Designing a minibinder against a DUF2442 domain-containing protein

The surface covered by the binder combined a helix bearing aromatic side chains with a set of strands and loops offering acidic and nonpolar groups. It belonged to a DUF2442 domain-containing protein from Acidobacteriota. All structures and outcomes described here were computed, and none was confirmed by experiment.

Target sequence: MESGKNKRGLEKYGISDEEFERQYREATKRGEWAMKNEPRAASASYKDGEVTVRLLSGWSFSFDPRRFKFFKDATEAELAEVRPMGQGFALEWETLDQHLGVGSLILDLIGNKYLVKELGRRNGAVTSERKRIASRKNGKLGGRPKKAA

Starting binder, 71 residues: MKVRIEVRPIDDDDDPDRKPFVVRIYDEDNNLLARDLLSKSYAVATLETPDAIFIFVLEPDGELNIRVIPR

This is the structural model for those sequences.
């Protein structure tokens, strides 16, 4: 199947094969940079109430997964399923159908409220209603472009 | 063979610019054929199934484009 001519509505917004190839090359290039420069899990395991993650950079850290509400009632067997996913950019618990982004997890685990606020102030990273509305209108990250038949 | 494609954001992170997606492909009997992650950083997923290869590309603005290559 080529050019997105199916019933999924993509037929109305289809892009040329040339444009798709350009997007593919640019996305691949971003991914190559991210794989070298962003934190990625090499392995993850659960034992004695702790998830331990080893990063490809050599750094390791541990945390109590039940600090997150969606793991509050998880069984030990369910928590033990943890593994890297998506080239290590995320952790996955298959039975629980839960995922944590590794970069976001590290930032949350740092836990220094002053540091997080200070970084936000320096970068001017104000999430305003106007910016979020514009981002939703232009970005379309709703996670719904394609649904299962 | 017909397939069902699921694209779902993961975790409830308050940072929409970094929110990743899980992409899954199921057959007609709901057997999982392939899965991968997409995000702004890891924006290409190539998922192989018995009948086709699916290439997903996520644009920086959040639009998702797909090509299906029959096998």
């Amino acid at each position: 199947m080529e050019s997105g001519k199916n019933k999924r509505g993509l037929e109305k917004y289809g892009i040329s094969d040339e444009e798709f190839e350009r997007q593919y090359r640019e996305a691949t290039k971003r991914g190559e940079w991210a794989m070298k420069n962003e934190p990625r899990a090499a392995s993850a395991s659960y034992k004695d109430g702790e998830v331990t993650v080893r990063l490809l950079s050599g750094w390791s850290f541990s945390f109590d997964p039940r600090r997150f509400k969606f793991f509050k009632d998880a069984t030990e067997a369910e928590l033990a399923e943890v593994r890297p996913m998506g080239q290590g950019f995320a952790l996955e618990w298959e039975t629980l159908d839960q995922h944590l982004g590794v970069g976001s997890l590290i930032l949350d685990l740092i836990g220094n409220k002053y540091l997080v606020k200070e970084l936000g102030r320096r970068n001017g990273a104000v999430t305003s209603e106007r910016k979020r509305i514009a981002s939703r209108k232009n970005g379309k990250l709703g996670g719904r472009p394609k649904k299962a038949a | 063979m017909k397939v069902r494609i699921e694209v779902r954001p993961i975790d409830d992170d308050d940072d929409p610019d970094r929110k990743p997606f899980v992409v899954r492909i199921y057959d007609e009997d709901n057997n999982l054929l392939a899965r991968d992650l997409l995000s702004k950083s890891y924006a290409v997923a190539t998922l192989e199934t018995p009948d086709a290869i699916f290439i997903f590309v996520l644009e920086p603005d959040g639009e998702l484009n797909i090509r299906v290559i029959p096998r």

Each mutant was made from, and compared with, the current lead, initially the starting binder. All substitutions were in the binder; residues of its partner are marked as the target's.

1. R8N, I66F and R67E altered the first and sixth strands. R8 had bonded to target D97 and H99, I66 had touched target K146, and R67 had engaged target D17, F20 and the backbone of I15 and S16. Given these substitutions, the mutant was expected to fall far short of the current lead in binding. It could not be placed reliably on the target. Removing arginines that faced acidic residues was a plausible cause, although no substitution was isolated.

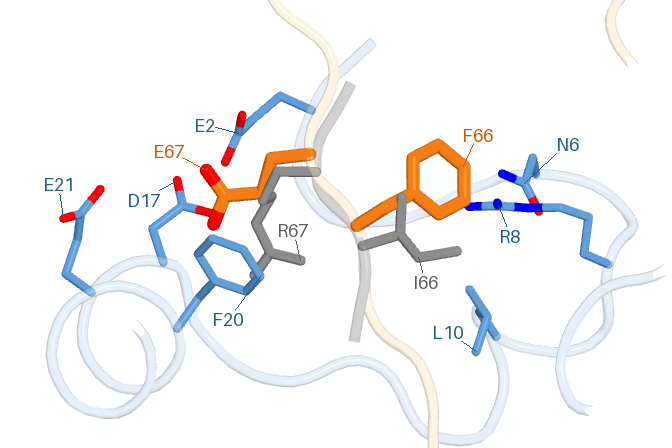
R67E and I66F, overlaid on the earlier pose near target D17, F20 and E21, with old side chains gray, new ones orange and target residues blue. These views use one predicted model apiece and draw its polar contacts as dashes; the description keeps to bonds found in a majority of the models.

2. Y42N replaced a loop tyrosine that lay against target G86, Q87 and F89. In its presence, predicted binding was enhanced, and the mutant became the current lead. N42 still touched target G86 and F89 and hydrogen-bonded to Q87, while the binder shifted and R8 lost its hydrogen bond to target H99. The smaller polar side chain may have let the binder settle better against this target loop.

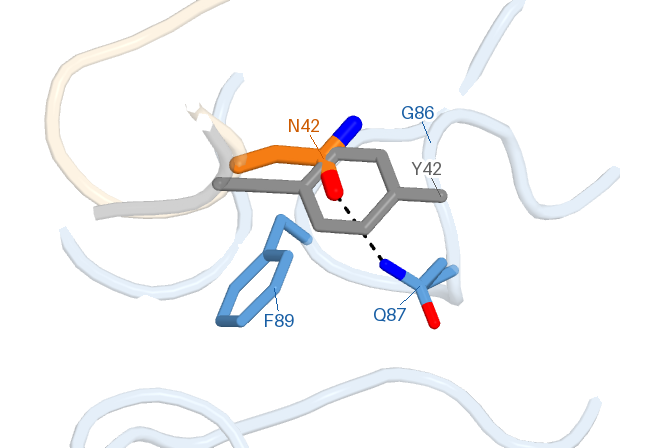
Y42N beside target G86, Q87 and F89.

3. D12L changed a loop residue that grazed target G101 and S104, and R35K changed a third-strand residue that touched target M85 and paired with E92 and E94. Following these substitutions, the modelled complex showed improved binding, and both were carried forward. L12 nestled against target H99, L100 and G101, forming a backbone hydrogen bond with G101, while K35 preserved the salt bridges. The leucine's new nonpolar contact seemed the likelier explanation, but neither substitution was tested alone.

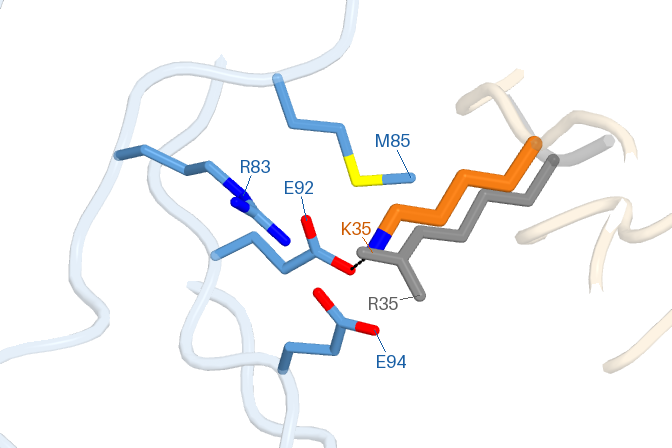
R35K among target R83, M85, E92 and E94.

4. D14K, D15H and A43P altered loop residues. D14 had brushed target S104, D15 had no lasting partner, and A43 had just reached target A27 and R30. For this mutant, predicted binding was higher, making it the current lead. P43 rested against target A27 and G31, whereas K14 and H15 made no stable contact. The proline ring may have filled space beside these small helix residues or stiffened its loop, though the other substitutions could have contributed.

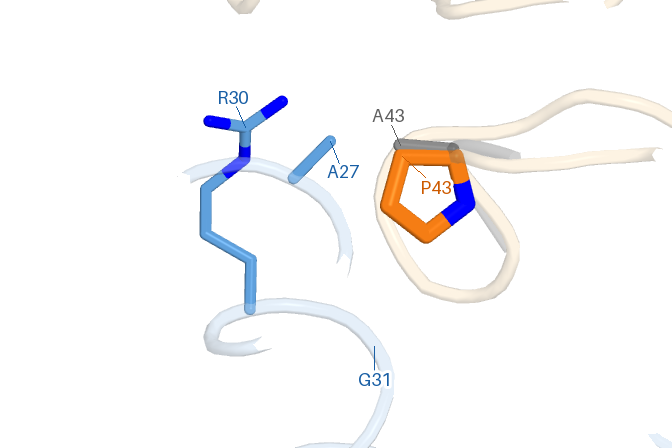
A43P beside target A27, R30 and G31.

5. S41E, N42Y and R67E came together. In their loop, S41 had hydrogen-bonded to target E38 and N42 to target Q87, while R67 had paired with target D17. The mutant was predicted to bind far worse and was dropped. In a shifted pose, E41 sat near the like-charged target E38, and E67 retained only its contact with target F20. Y42 kept the hydrogen bond but restored the bulk removed earlier. Placing acids on an acidic surface probably accounted for part of the loss.

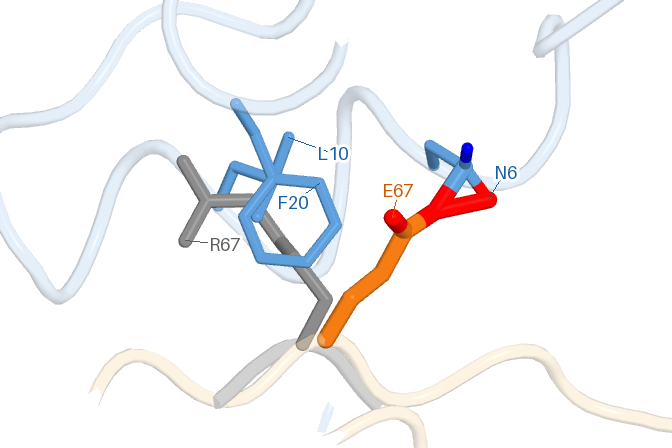
R67E near target N6, L10 and F20, with the old binder overlaid on the new pose.

6. N30D changed a loop residue with no persistent target contact. Taken on its own, it appeared neutral for predicted binding and was not retained. D30 also found no partner, which probably explained why this added charge was tolerated.

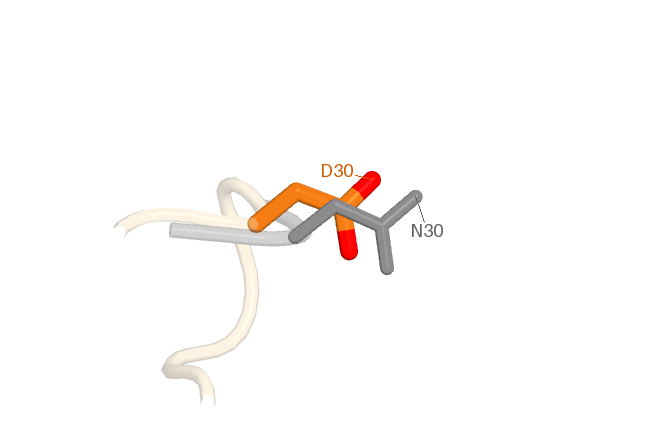
N30D, with no target residue close enough to draw.

7. I10V, T46R and E59L were combined. Loop residue I10 had touched target H99, fourth-strand T46 had no regular partner, and fifth-strand E59 had lain against target Q23. Given these substitutions, the mutant was expected to roughly equal the current lead in binding, so the lead stood. V10 scarcely reached target H99, R46 remained unengaged, and L59 still met target Q23, suggesting that this contact did not need a charge.

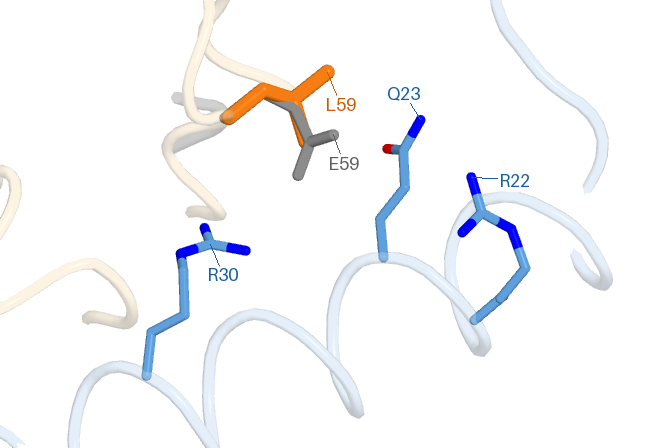
E59L near target R22, Q23 and R30.

8. E6R and R8K altered the first strand, where E6 had no stable contact and R8 formed a salt bridge with target D97. In their presence, predicted binding appeared essentially unaffected, and neither was kept. Both new residues paired with target D97, but the pose moved and L12 traded target A90, H99 and G101 for F68 and L105. The rearrangement may have offset any benefit from the added salt bridge.

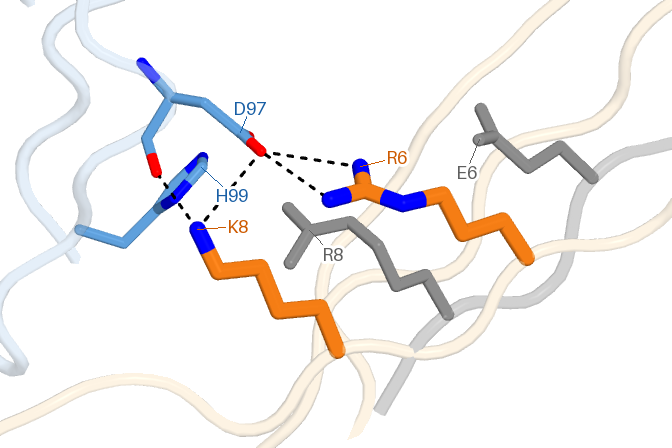
R8K and E6R near target D97 and H99.

9. M1G and N31R changed the amino terminus and a loop position, neither consistently touching the target. Following these substitutions, the complex showed about the same computed binding, and the current lead remained. Neither new residue engaged the target, which likely left them little influence.

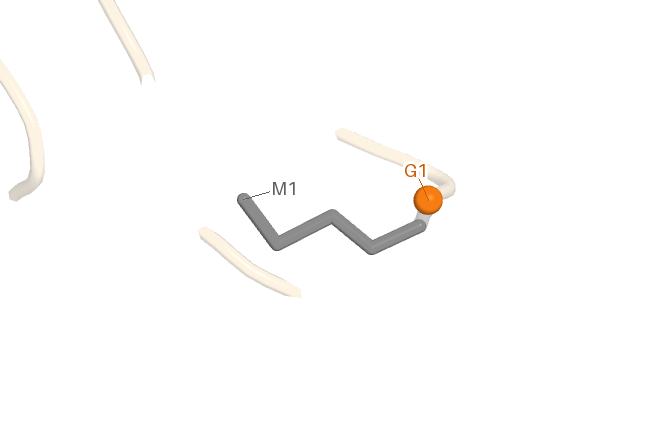
M1G, with the old binder overlaid on the new pose and no target residue near enough to draw.

10. D13G and E63R replaced a loop residue that skimmed target S104 and a sixth-strand residue that skimmed target I15. For this pair, predicted binding was steady, and it was not adopted. Neither new residue held a contact. Elsewhere, gains such as H15 meeting target L107 may have balanced losses such as the hydrogen bond from N65 to target Q23.

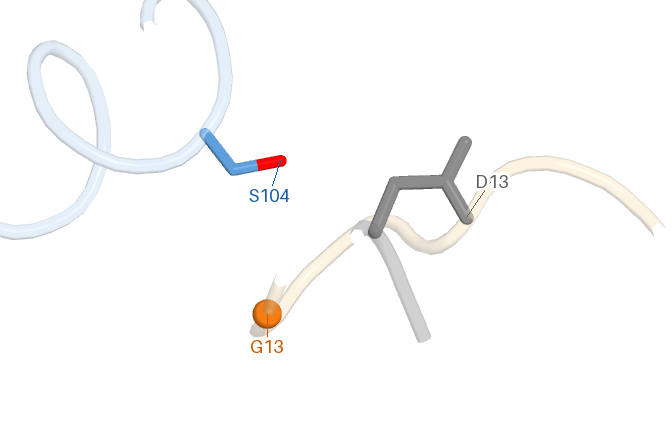
D13G near target S104.

11. P16D replaced a loop proline that had no lasting hold on the target. The mutant brought neither gain nor loss in predicted binding and was set aside. D16 was equally unengaged, although D13 now leaned on target S104. The rigidity of this proline was apparently dispensable.

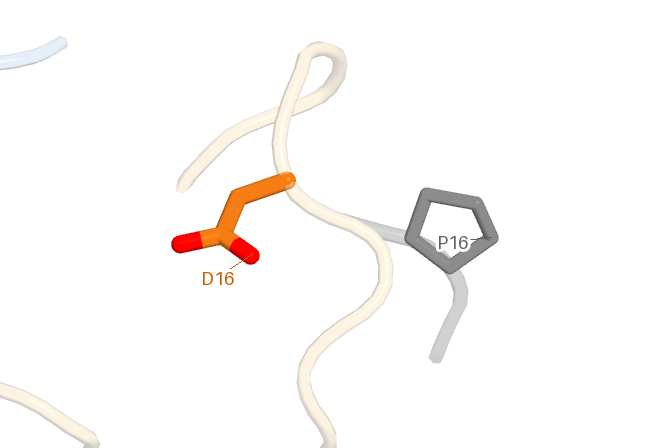
P16D, with the old binder overlaid on the new pose and no target residue within drawing range.

12. R8K exchanged the first-strand arginine that paired with target D97. Taken on its own, it appeared binding-neutral in the prediction, and R8 stayed. K8 lay against target D97 and kept the salt bridge, suggesting that either positive side chain could serve.

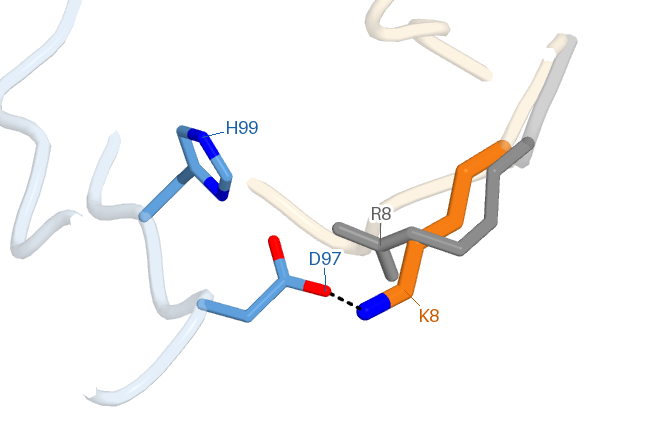
R8K beside target D97 and H99.

13. D11W, K35L and I66A were introduced together. Loop residue D11 had grazed target H99, and sixth-strand I66 target F20, while third-strand K35 had touched target M85 and paired with E92 and E94. Given these substitutions, the mutant was expected to bind far more weakly than the current lead and was discarded. No dependable pose emerged. Leucine could not replace the lysine's salt bridges, but the bulky tryptophan or the shortened side chain at 66 could also have been responsible.

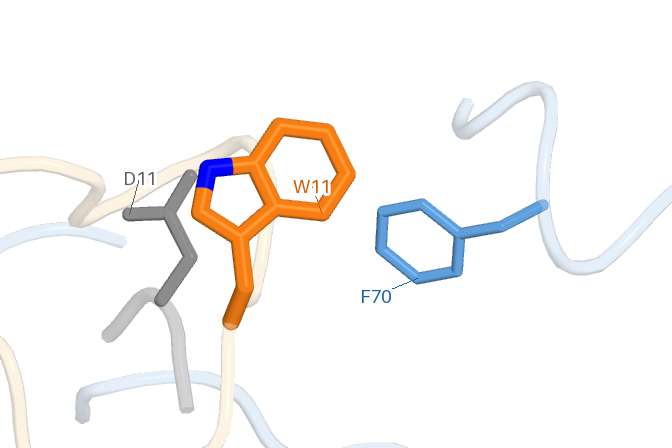
D11W, overlaid on the earlier pose near target F70.

14. V22A, V44I and E63I altered the second, fourth and sixth strands. V22 had contacted target M85 and H99, V44 had sat against target Y24 and A27, and E63 had brushed target I15. In their presence, modelled binding was diminished, and the current lead stood. A22 lost the valine's contacts, I44 additionally reached target T28, and I63 only grazed target R144. Lost nonpolar contact at 22 or extra bulk at 44 might have explained the decline.

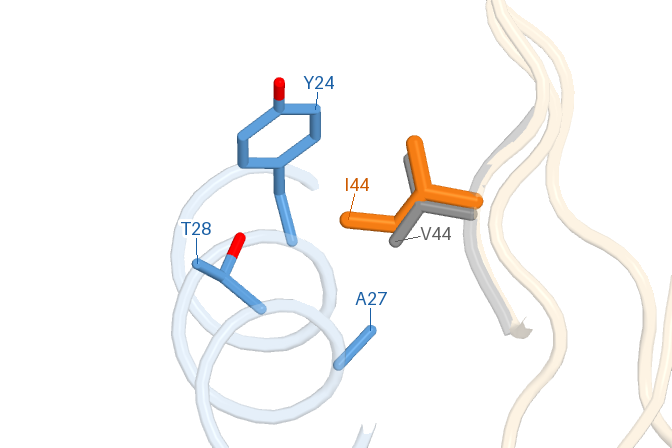
V44I beside target Y24, A27 and T28.

15. I10V, now alone, shortened the loop residue resting on target H99. Following this substitution, the complex showed essentially unchanged predicted binding, and I10 was retained. V10 made only a glancing contact, while binder L37 gained one with target H99, perhaps compensating.

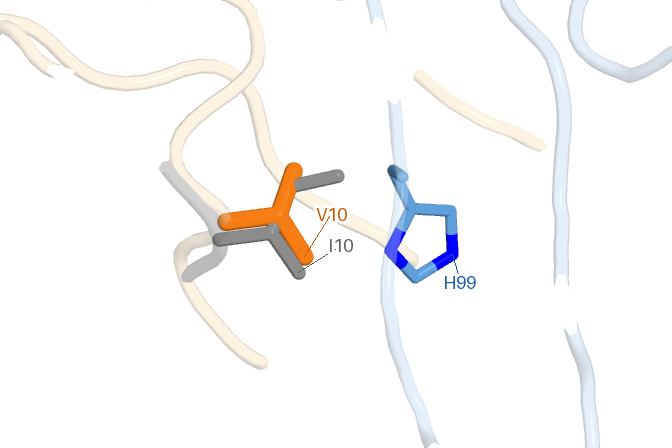
I10V beside target H99.

16. S41L, E59R and E63F changed a loop and the fifth and sixth strands. S41 had hydrogen-bonded to target E38 and touched F89, E59 had met target Q23, and E63 had skimmed target I15. For this mutant, predicted binding was lower, and it was rejected. L41 touched target A34 and E38 without the hydrogen bond, R59 stayed against target Q23, and F63 found no partner. The pose shifted, drawing L12 away from target A90, H99 and G101. Loss of the serine hydroxyl was a possible cause, though not an isolated one.

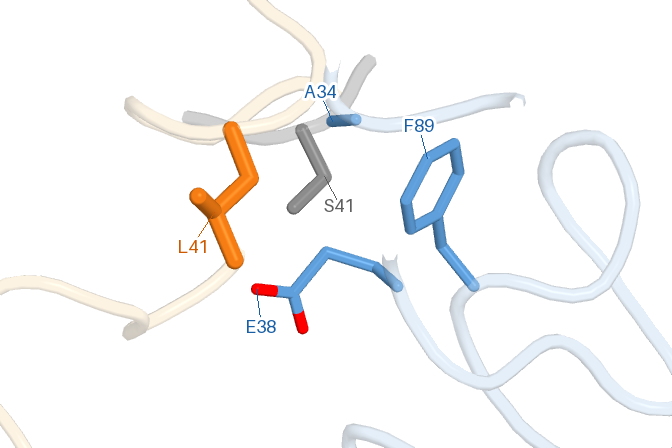
S41L near target A34, E38 and F89.

The best design was mutant 4, which carried D12L, D14K, D15H, R35K, Y42N and A43P. Its interface was modelled with confidence, and it was predicted to bind far better than the starting binder.

Final sequence: MKVRIEVRPIDLDKHPDRKPFVVRIYDEDNNLLAKDLLSKSNPVATLETPDAIFIFVLEPDGELNIRVIPR

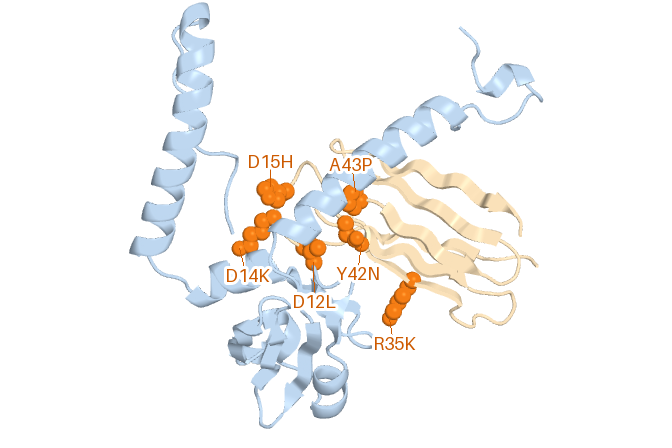
The final complex, with the target pale blue, the binder pale orange and side chains that differ from the start as orange spheres.

The predictions favored nonpolar contacts on both parts of the target surface. Binder V44, I55 and V57 covered the helix around target F20 and Y24, with compact P43 beside target A27 and G31. On the strands, binder L12, V22 and L37 covered the patch around target M85 and H99. Small hydrogen-bonding residues suited binder positions 41 and 42, opposite target E38 and Q87.

The favored designs also set positive side chains against the target's acids: binder positions 8 and 24 against D97, 35 against E92 and E94, and 67 against D17. Lysine served at 8 and 35, and mutants confined to the fringe of the interface mostly changed little. The combinations to avoid, judging from mutants with several substitutions, were those that removed these positive charges, put an acid or a leucine at 41, or shrank V22 while enlarging V44.